Shaping a nanobody against a bacterial thioesterase domain protein

The target is a bacterial thioesterase domain-containing protein, and the sequence used here may be just one domain of it.

Target sequence: MDTDALASTIPFAATLGIDINEVTPQRVSATMDWAEERCTTGGILHGGALMAFADTIGAVCAVANLPPGAGTATIESKTNFFRAVRQGVVTAVCEPLHIGRTTIVVQTNLTDERAKLVAQVTQTQAVLAG

The binder is a 124-residue nanobody with this starting sequence: EVQLVESGGGVVQPGGSLRLSCAASGFTFSLYSMEWVRQAPGKGPEWVSSINLFGGQSLYADSVKGRFTISRDNSKNTLYLQMNSLRPEDTALYYCARGELFFFVGFRSEYDYSSQGTLVTVSS

Predicted structure:
Amino acid sequence: MDTDALASTIPFAATLGIDINEVTPQRVSATMDWAEERCTTGGILHGGALMAFADTIGAVCAVANLPPGAGTATIESKTNFFRAVRQGVVTAVCEPLHIGRTTIVVQTNLTDERAKLVAQVTQTQAVLAG
Amino acid sequence: EVQLVESGGGVVQPGGSLRLSCAASGFTFSLYSMEWVRQAPGKGPEWVSSINLFGGQSLYADSVKGRFTISRDNSKNTLYLQMNSLRPEDTALYYCARGELFFFVGFRSEYDYSSQGTLVTVSS
Repeated sequence: MDTDALASTIPFAATLGIDINEVTPQRVSATMDWAEERCTTGGILHGGALMAFADTIGAVCAVANLPPGAGTATIESKTNFFRAVRQGVVTAVCEPLHIGRTTIVVQTNLTDERAKLVAQVTQTQAVLAG
Repeated sequence: EVQLVESGGGVVQPGGSLRLSCAASGFTFSLYSMEWVRQAPGKGPEWVSSINLFGGQSLYADSVKGRFTISRDNSKNTLYLQMNSLRPEDTALYYCARGELFFFVGFRSEYDYSSQGTLVTVSS
């Protein structure tokens, strides 16, 4: 998969500084750097930036599992936050939990440079008949 | 410019097999679903099969289910159709077509090209 070509189709990925590393039906991986403009007060990477990162990566994972001609939309996304990020690179790894006829559920683990879990996101994607 | 070049057609007896190929260029093949369409003499076009961008999911017209297999090799920018247990009613000009882009972007099906097609004739 040409991950650079893929990223160019997602303007918000550029806005967030997302670098997509691997896309397969079984696994999507990507990185996002800490940056001051993505922080909350106190130099901590904003929870909303982490949520948006996971939402983007989760959508990519869902699309990789769609039947031809189908689209997707997010029904639900839930984030649990475990650890603050004050510097460095956040890594996202997303895998499908369920691939059904009408819904796909994916889970994204966000980790810091020490491989510690920063957040975990589970999201339900509708399968929209084309 | 988008180019799709079909090959592998020919004359075959009923019950026989053929494998069609479609060489793609001028676009990022791995970002698109792909399709096979056929047109029998004197008939309108008939959708045959579609495959998603990774080949993990495929759809078939009822008339070909269990006999035809669509596949793709993204490293070679090539789409395939394995046709088994061929019948005289499968006689048609076969085209490949580019399907949907990876995300739902507005999309014109009349621009999902095949150039010439490849002829399959099934006769005794």

The site on the target takes in the N-terminal stretch from Met1 to Ile10, Val23 and Pro25, and a largely hydrophobic piece of helix from Ala59 to Asn65. It continues through the loop from Leu66 to Ala70 to the strand residues Gly71, Thr72 and Ile99. Numbering is sequential along each chain and follows no antibody scheme.

All structures and binding changes here are computed predictions, not measurements. Each mutant is built on, and compared with, the best design so far, called the working design.

1. Is I51Y+F54V+F103Y predicted to be beneficial, detrimental or neutral? Detrimental. The binder gains a ring at position 51, loses one at 54 and adds a hydroxyl at 103. Neither the start nor the mutant can be placed reliably on the target, so contacts offer no explanation, and no single mutation can be blamed.

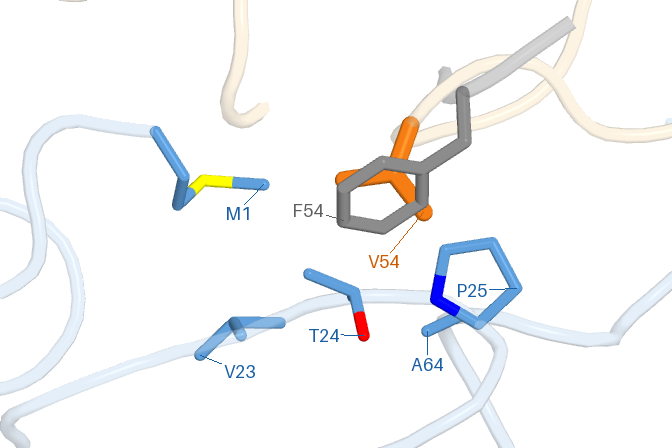
F54V near target Met1, Val23, Pro25 and Ala64, with the old side chain in gray, the new one in orange and target residues in blue. Dashes in these pictures mark polar contacts in a single prediction; a bond that most other predictions lack is treated as absent in the text.

2. Does N52K weaken or strengthen the modelled association with the target? It weakens it. The binder's short, neutral Asn52 becomes a long, positively charged lysine. That may suit a mostly nonpolar site poorly, but without a dependable pose this is only a guess.

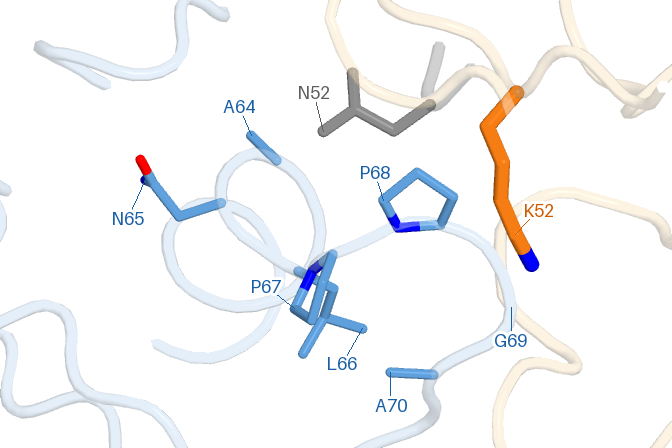
N52K beside the target stretch from Ala64 to Ala70.

3. How does predicted binding shift, if at all, with I51D+N52D+F102G? It shifts downward. The binder trades two hydrophobic side chains and an amide for two negative charges and a flexible glycine. Any of these could be costly, and the binding geometry remains unresolved.

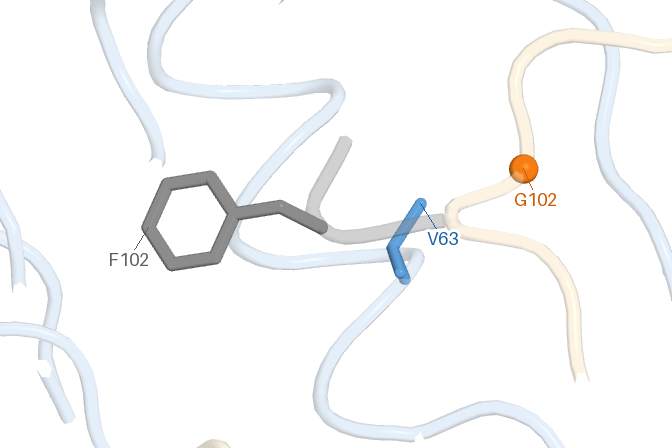
F102G near target Val63, with the old binder laid onto the new pose.

4. Is S50I predicted to improve on the working design? No, it is a step backward. A bulky, branched isoleucine replaces the binder's small, polar Ser50. Crowding is one possibility, though there are no trustworthy contacts to check it against.

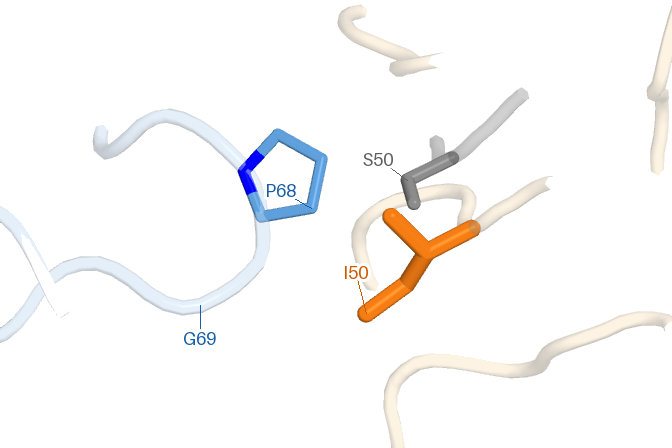
S50I next to target Pro68 and Gly69.

5. Is N52L expected to increase affinity? No, a decrease is expected. Leucine is close to asparagine in size, but its side chain cannot form hydrogen bonds, which hints that the binder's amide matters. The pose is still uncertain, and the start remains the working design.

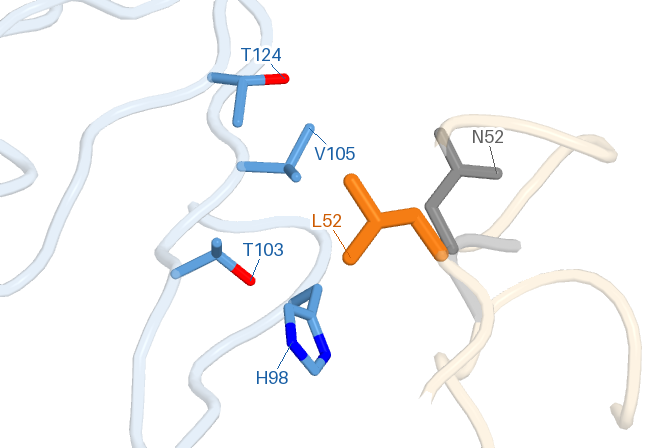
N52L with target His98, Thr103, Val105 and Thr124, the old binder laid onto the new pose.

6. How does F107Q change predicted affinity? It probably raises it. The binder now settles into a credible pose, although its new Gln107 makes no consistent contact with the target. The benefit therefore seems indirect: replacing an oily ring with a polar amide may change how the long CDR3 loop arranges itself. F107Q is carried forward in the working design.

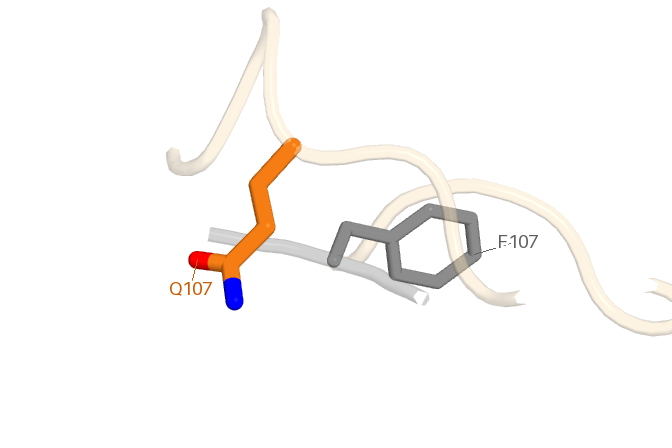
F107Q, with no target residue close enough to be drawn.

7. Should we expect L31Y+I51H+F103R to help, hurt or make no difference? It is predicted to hurt badly. In the working design, binder Leu31 rests against target Met1, Ala5 and Leu6, and binder Ile51 grazes Pro68. Binder Phe103 covers target Ile10, Ala59, Val60 and Val63. The mutant has no reliable pose. A charged arginine looks ill suited to that greasy patch, but the other two mutations may share the blame.

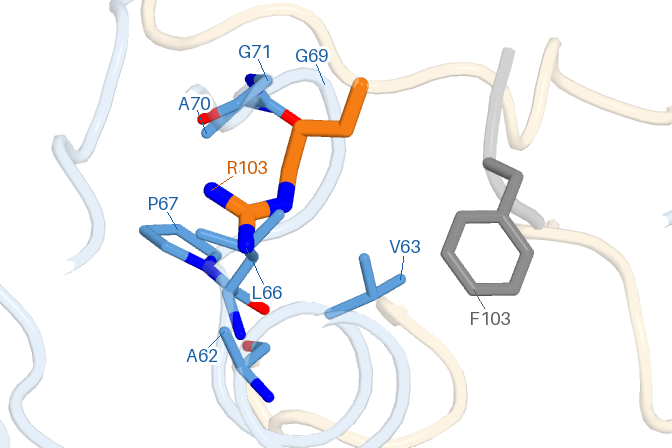
F103R near target Val63, Leu66 and Gly71, with the mutant laid onto the earlier design's pose.

8. Does G106P strengthen or weaken the predicted association? It does neither, to any clear degree. Neither glycine nor proline at this binder position keeps a steady hold on the target, and the loop apparently tolerates a stiffer backbone here. The working design keeps Gly106.

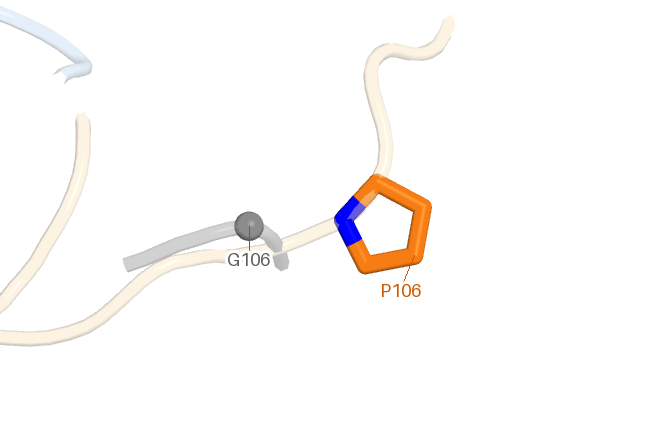
G106P, with the old binder laid onto the new pose and no target residue near enough to draw.

9. Which way, if any, does S50L move computed binding? Sharply downward. Binder Ser50 sits against target Pro68, and with leucine the pose becomes uncertain. Since isoleucine also does worse here, the likely reading is that the space beside the proline is too tight for a large hydrophobic side chain.

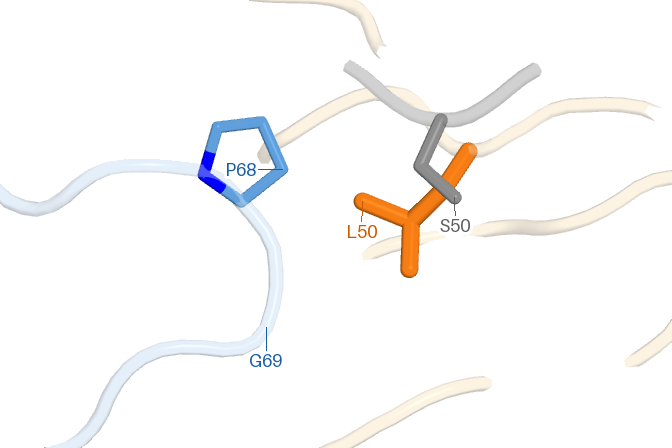
S50L next to target Pro68 and Gly69.

10. Is N52G a predicted improvement on the working design? No, it is a setback. Binder Asn52 hydrogen-bonds to the backbone of target Leu66 and leans on Pro68. Glycine has no side chain to offer, and the mutant cannot be placed with confidence. Loops often leave backbone groups available for hydrogen bonding, which may be why an amide suits this spot.

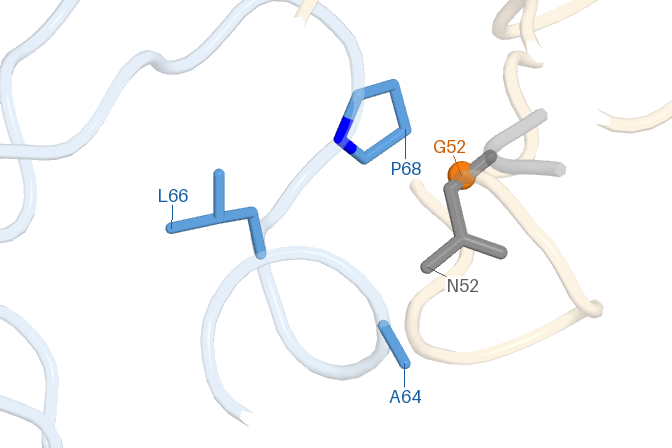
N52G with target Ala64, Leu66 and Pro68.

11. Should S30T increase affinity? No, little change is expected. Binder Ser30 only brushes target Met1 and Asp2, and threonine does the same. It keeps the hydroxyl and adds a methyl group that seems to bring neither gain nor harm. Ser30 stays.

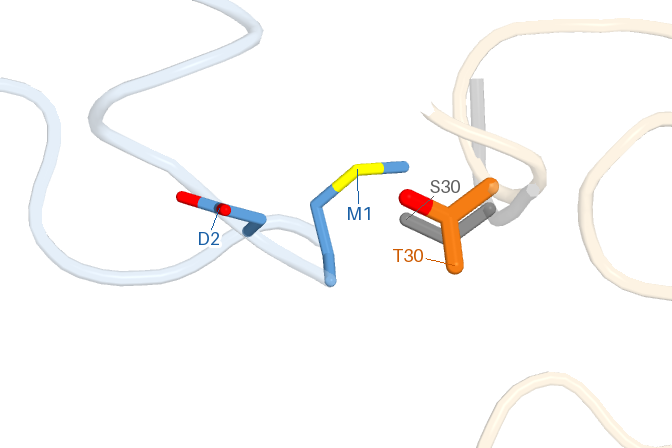
S30T beside target Met1 and Asp2.

12. What does S30V do to modelled affinity? It probably lowers it. The serine's light contact with target Met1 and Asp2 gives way to an uncertain pose. Valine has nearly the shape of the tolerated threonine, with a methyl in place of the hydroxyl. The comparison suggests that the hydroxyl is what counts at this binder position.

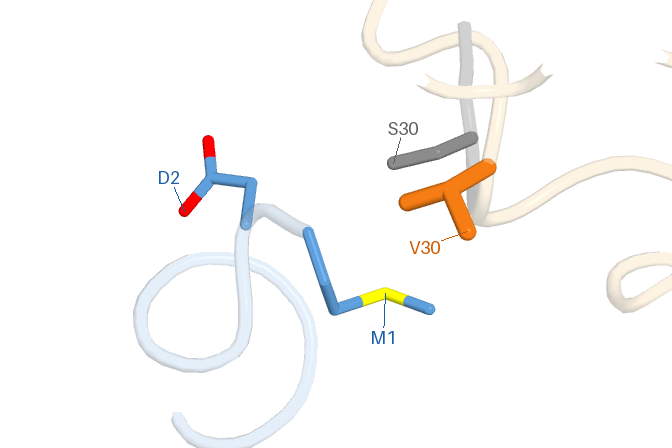
S30V beside target Met1 and Asp2.

13. Is the predicted effect of N52Y beneficial, detrimental or neutral? Strongly detrimental. A large aromatic ring replaces the binder amide that bonds to the backbone of target Leu66 and lies against Pro68, and no dependable pose remains. Lysine, leucine, glycine and tyrosine all fall short of asparagine, suggesting a need for both compact size and hydrogen bonding.

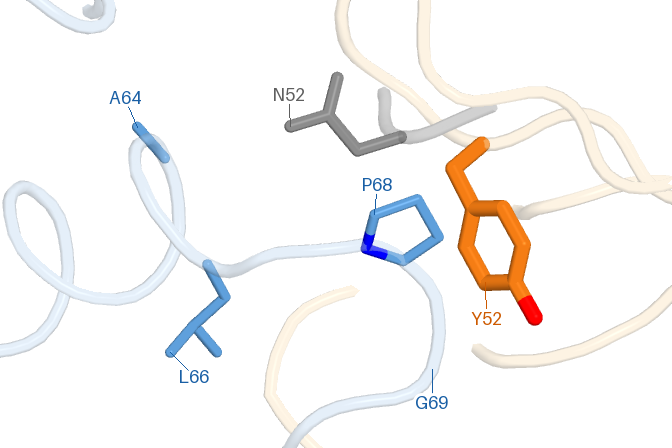
N52Y with target Ala64, Leu66, Pro68 and Gly69.

14. Does F54W tighten or loosen the computed association? It loosens it. Binder Phe54 nestles among target Met1, Val23, Thr24, Pro25 and Ala64, whereas the mutant's placement is unclear. Tryptophan is also aromatic and hydrophobic, so its larger double ring may simply fit less well.

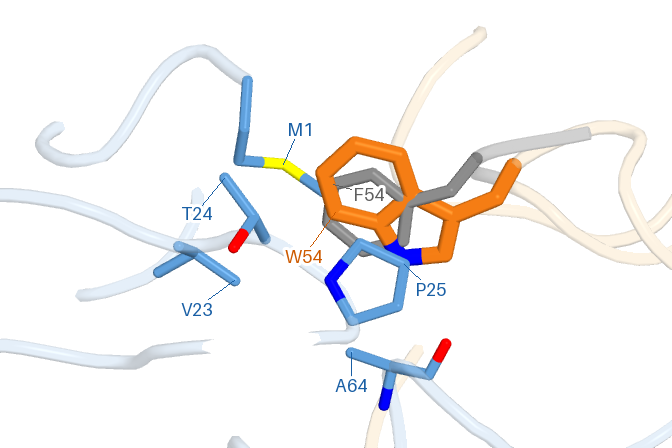
F54W among target Met1, Val23, Thr24, Pro25 and Ala64.

15. How does predicted binding respond to F54Y? It falls steeply. Tyrosine adds only a hydroxyl to the binder ring that lies by target Val23, Pro25 and Ala64, yet the pose becomes unreliable. The hydroxyl may lack room, or be buried without a partner. As with tryptophan, this patch seems unwilling to take more than phenylalanine.

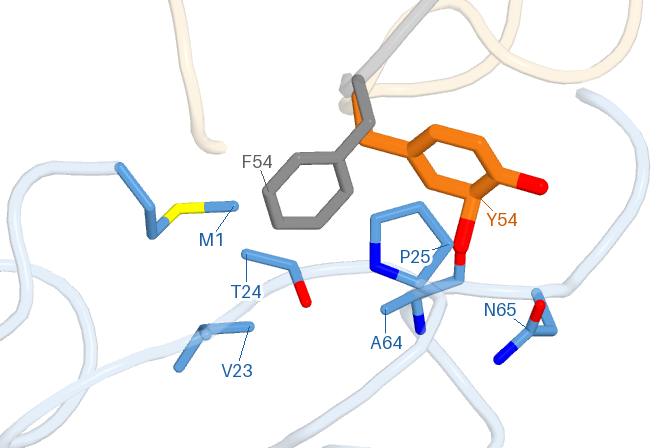
F54Y among target Met1, Val23, Pro25, Ala64 and Asn65.

16. Is L31V predicted to beat the working design? No, it is a large step backward. Binder Leu31 meets target Met1, Ala5 and Leu6, while the valine mutant finds no convincing pose. Valine is hydrophobic too, but it is shorter and branches nearer the backbone, so it may fail to reach the target's N-terminal helix.

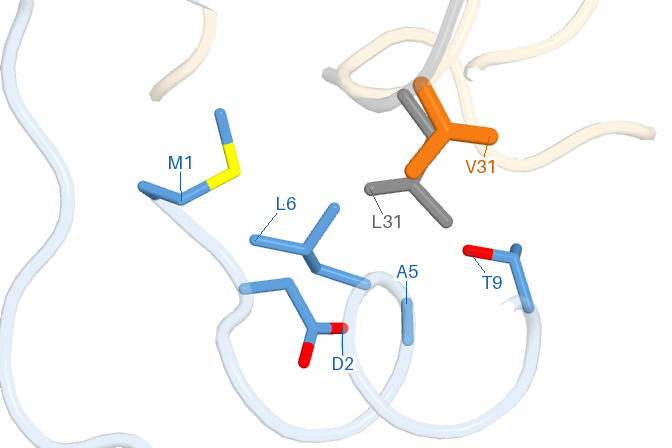
L31V facing target Met1, Asp2, Ala5, Leu6 and Thr9.

17. Is L53F expected to raise affinity? Yes, a large increase is expected. Binder Leu53 only skims target Met1 and Val63, whereas phenylalanine presses against Val63. Elsewhere, binder Phe102 gains contact with target Met1 and Ala64, and binder Val105 with Val63. In exchange, binder Asn52 loses its contact with Pro68, and binder Gln57 its hydrogen bond to the Asn65 backbone. The larger ring plausibly fills space over the hydrophobic helix and helps seat CDR3. L53F joins F107Q in the working design.

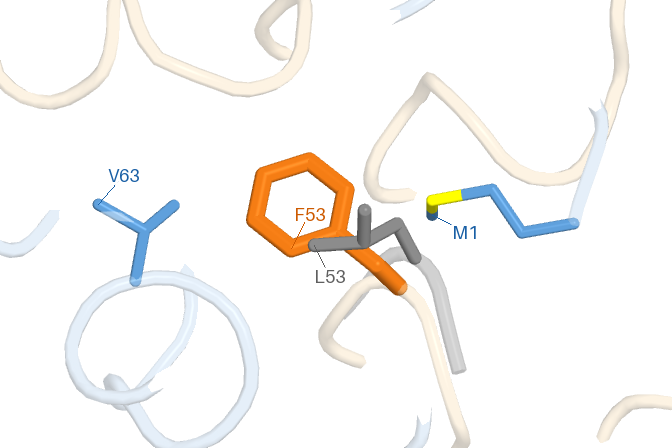
L53F with target Met1 and Val63.

18. How does F54V+F103T+V105F change predicted affinity? It probably raises it a great deal, although each mutated position makes less contact. Binder Val54 keeps target Pro25 and Ala64 but gives up Met1, Val23 and Thr24. Binder Thr103 merely grazes Val63, where phenylalanine covers Ile10, Ala59, Val60 and Val63. Binder Phe105 brushes Gly71 and Thr72, where valine rests on Val63, Leu66 and Gly71. The gains lie elsewhere: binder Ser30 hydrogen-bonds to the target's Asp2 backbone, while binder Asn52 bonds to the Ala64 backbone and regains Pro68. Meanwhile, binder Leu31 and Phe102 let go of target Met1, and Phe102 also leaves Val60. The interface may be settling into a better overall fit, but no single mutation can take the credit. All three are kept.

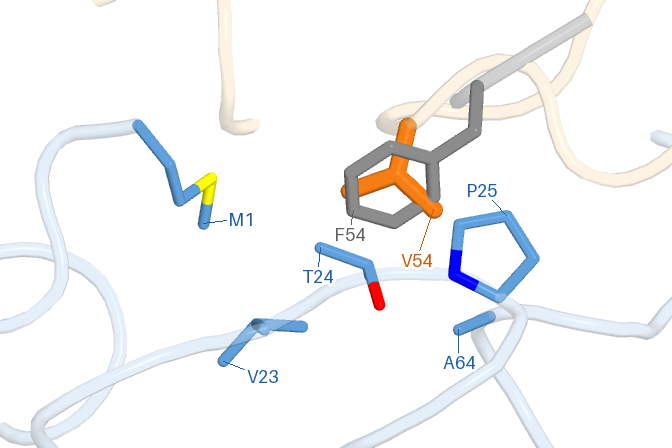
F54V among target Met1, Val23, Thr24, Pro25 and Ala64.

The best design overall carries L53F+F54V+F103T+V105F+F107Q. It is predicted to bind far better than the start, and its interface is modelled with confidence.

Final sequence: EVQLVESGGGVVQPGGSLRLSCAASGFTFSLYSMEWVRQAPGKGPEWVSSINFVGGQSLYADSVKGRFTISRDNSKNTLYLQMNSLRPEDTALYYCARGELFTFFGQRSEYDYSSQGTLVTVSS

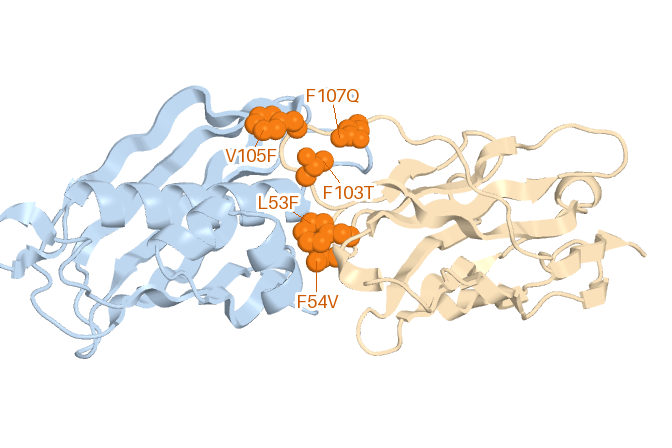
The final complex, with the target in pale blue, the binder in pale orange and side chains that differ from the start as orange spheres.

So what does this target want from a binder? Over its helices, the predictions favor hydrophobic side chains. Binder Phe53 contacts target Met1, Leu6, Val23, Val63 and Ala64, and binder Phe102 meets Leu6, Ile10 and Val63. Binder Phe104, never varied here, covers Ile10, Ala59, Val60 and Val63 and makes a backbone-to-backbone hydrogen bond with Thr72. Against target Ala5 and Leu6, binder position 31 does much better with leucine than with valine.

Around that core, the predictions favor small polar residues. Binder Asn52 bonds to the backbone of target Ala64 and Leu66, binder Ser50 fits beside Pro68, and binder position 30 prefers a hydroxyl near Asp2. The binder's Thr28 also meets Asp2, while its Gln57 and Leu59 line the target from Asn65 to Pro68. Away from the contact surface, binder position 107 does better with glutamine than with phenylalanine.

On the binder, the predictions argue against replacing Asn52, putting a bulky hydrophobic residue at 50, removing the hydroxyl at 30, shortening Leu31 or going larger than phenylalanine at 54. Val54, Thr103 and Phe105 are favored as a set, and their separate effects are unknown.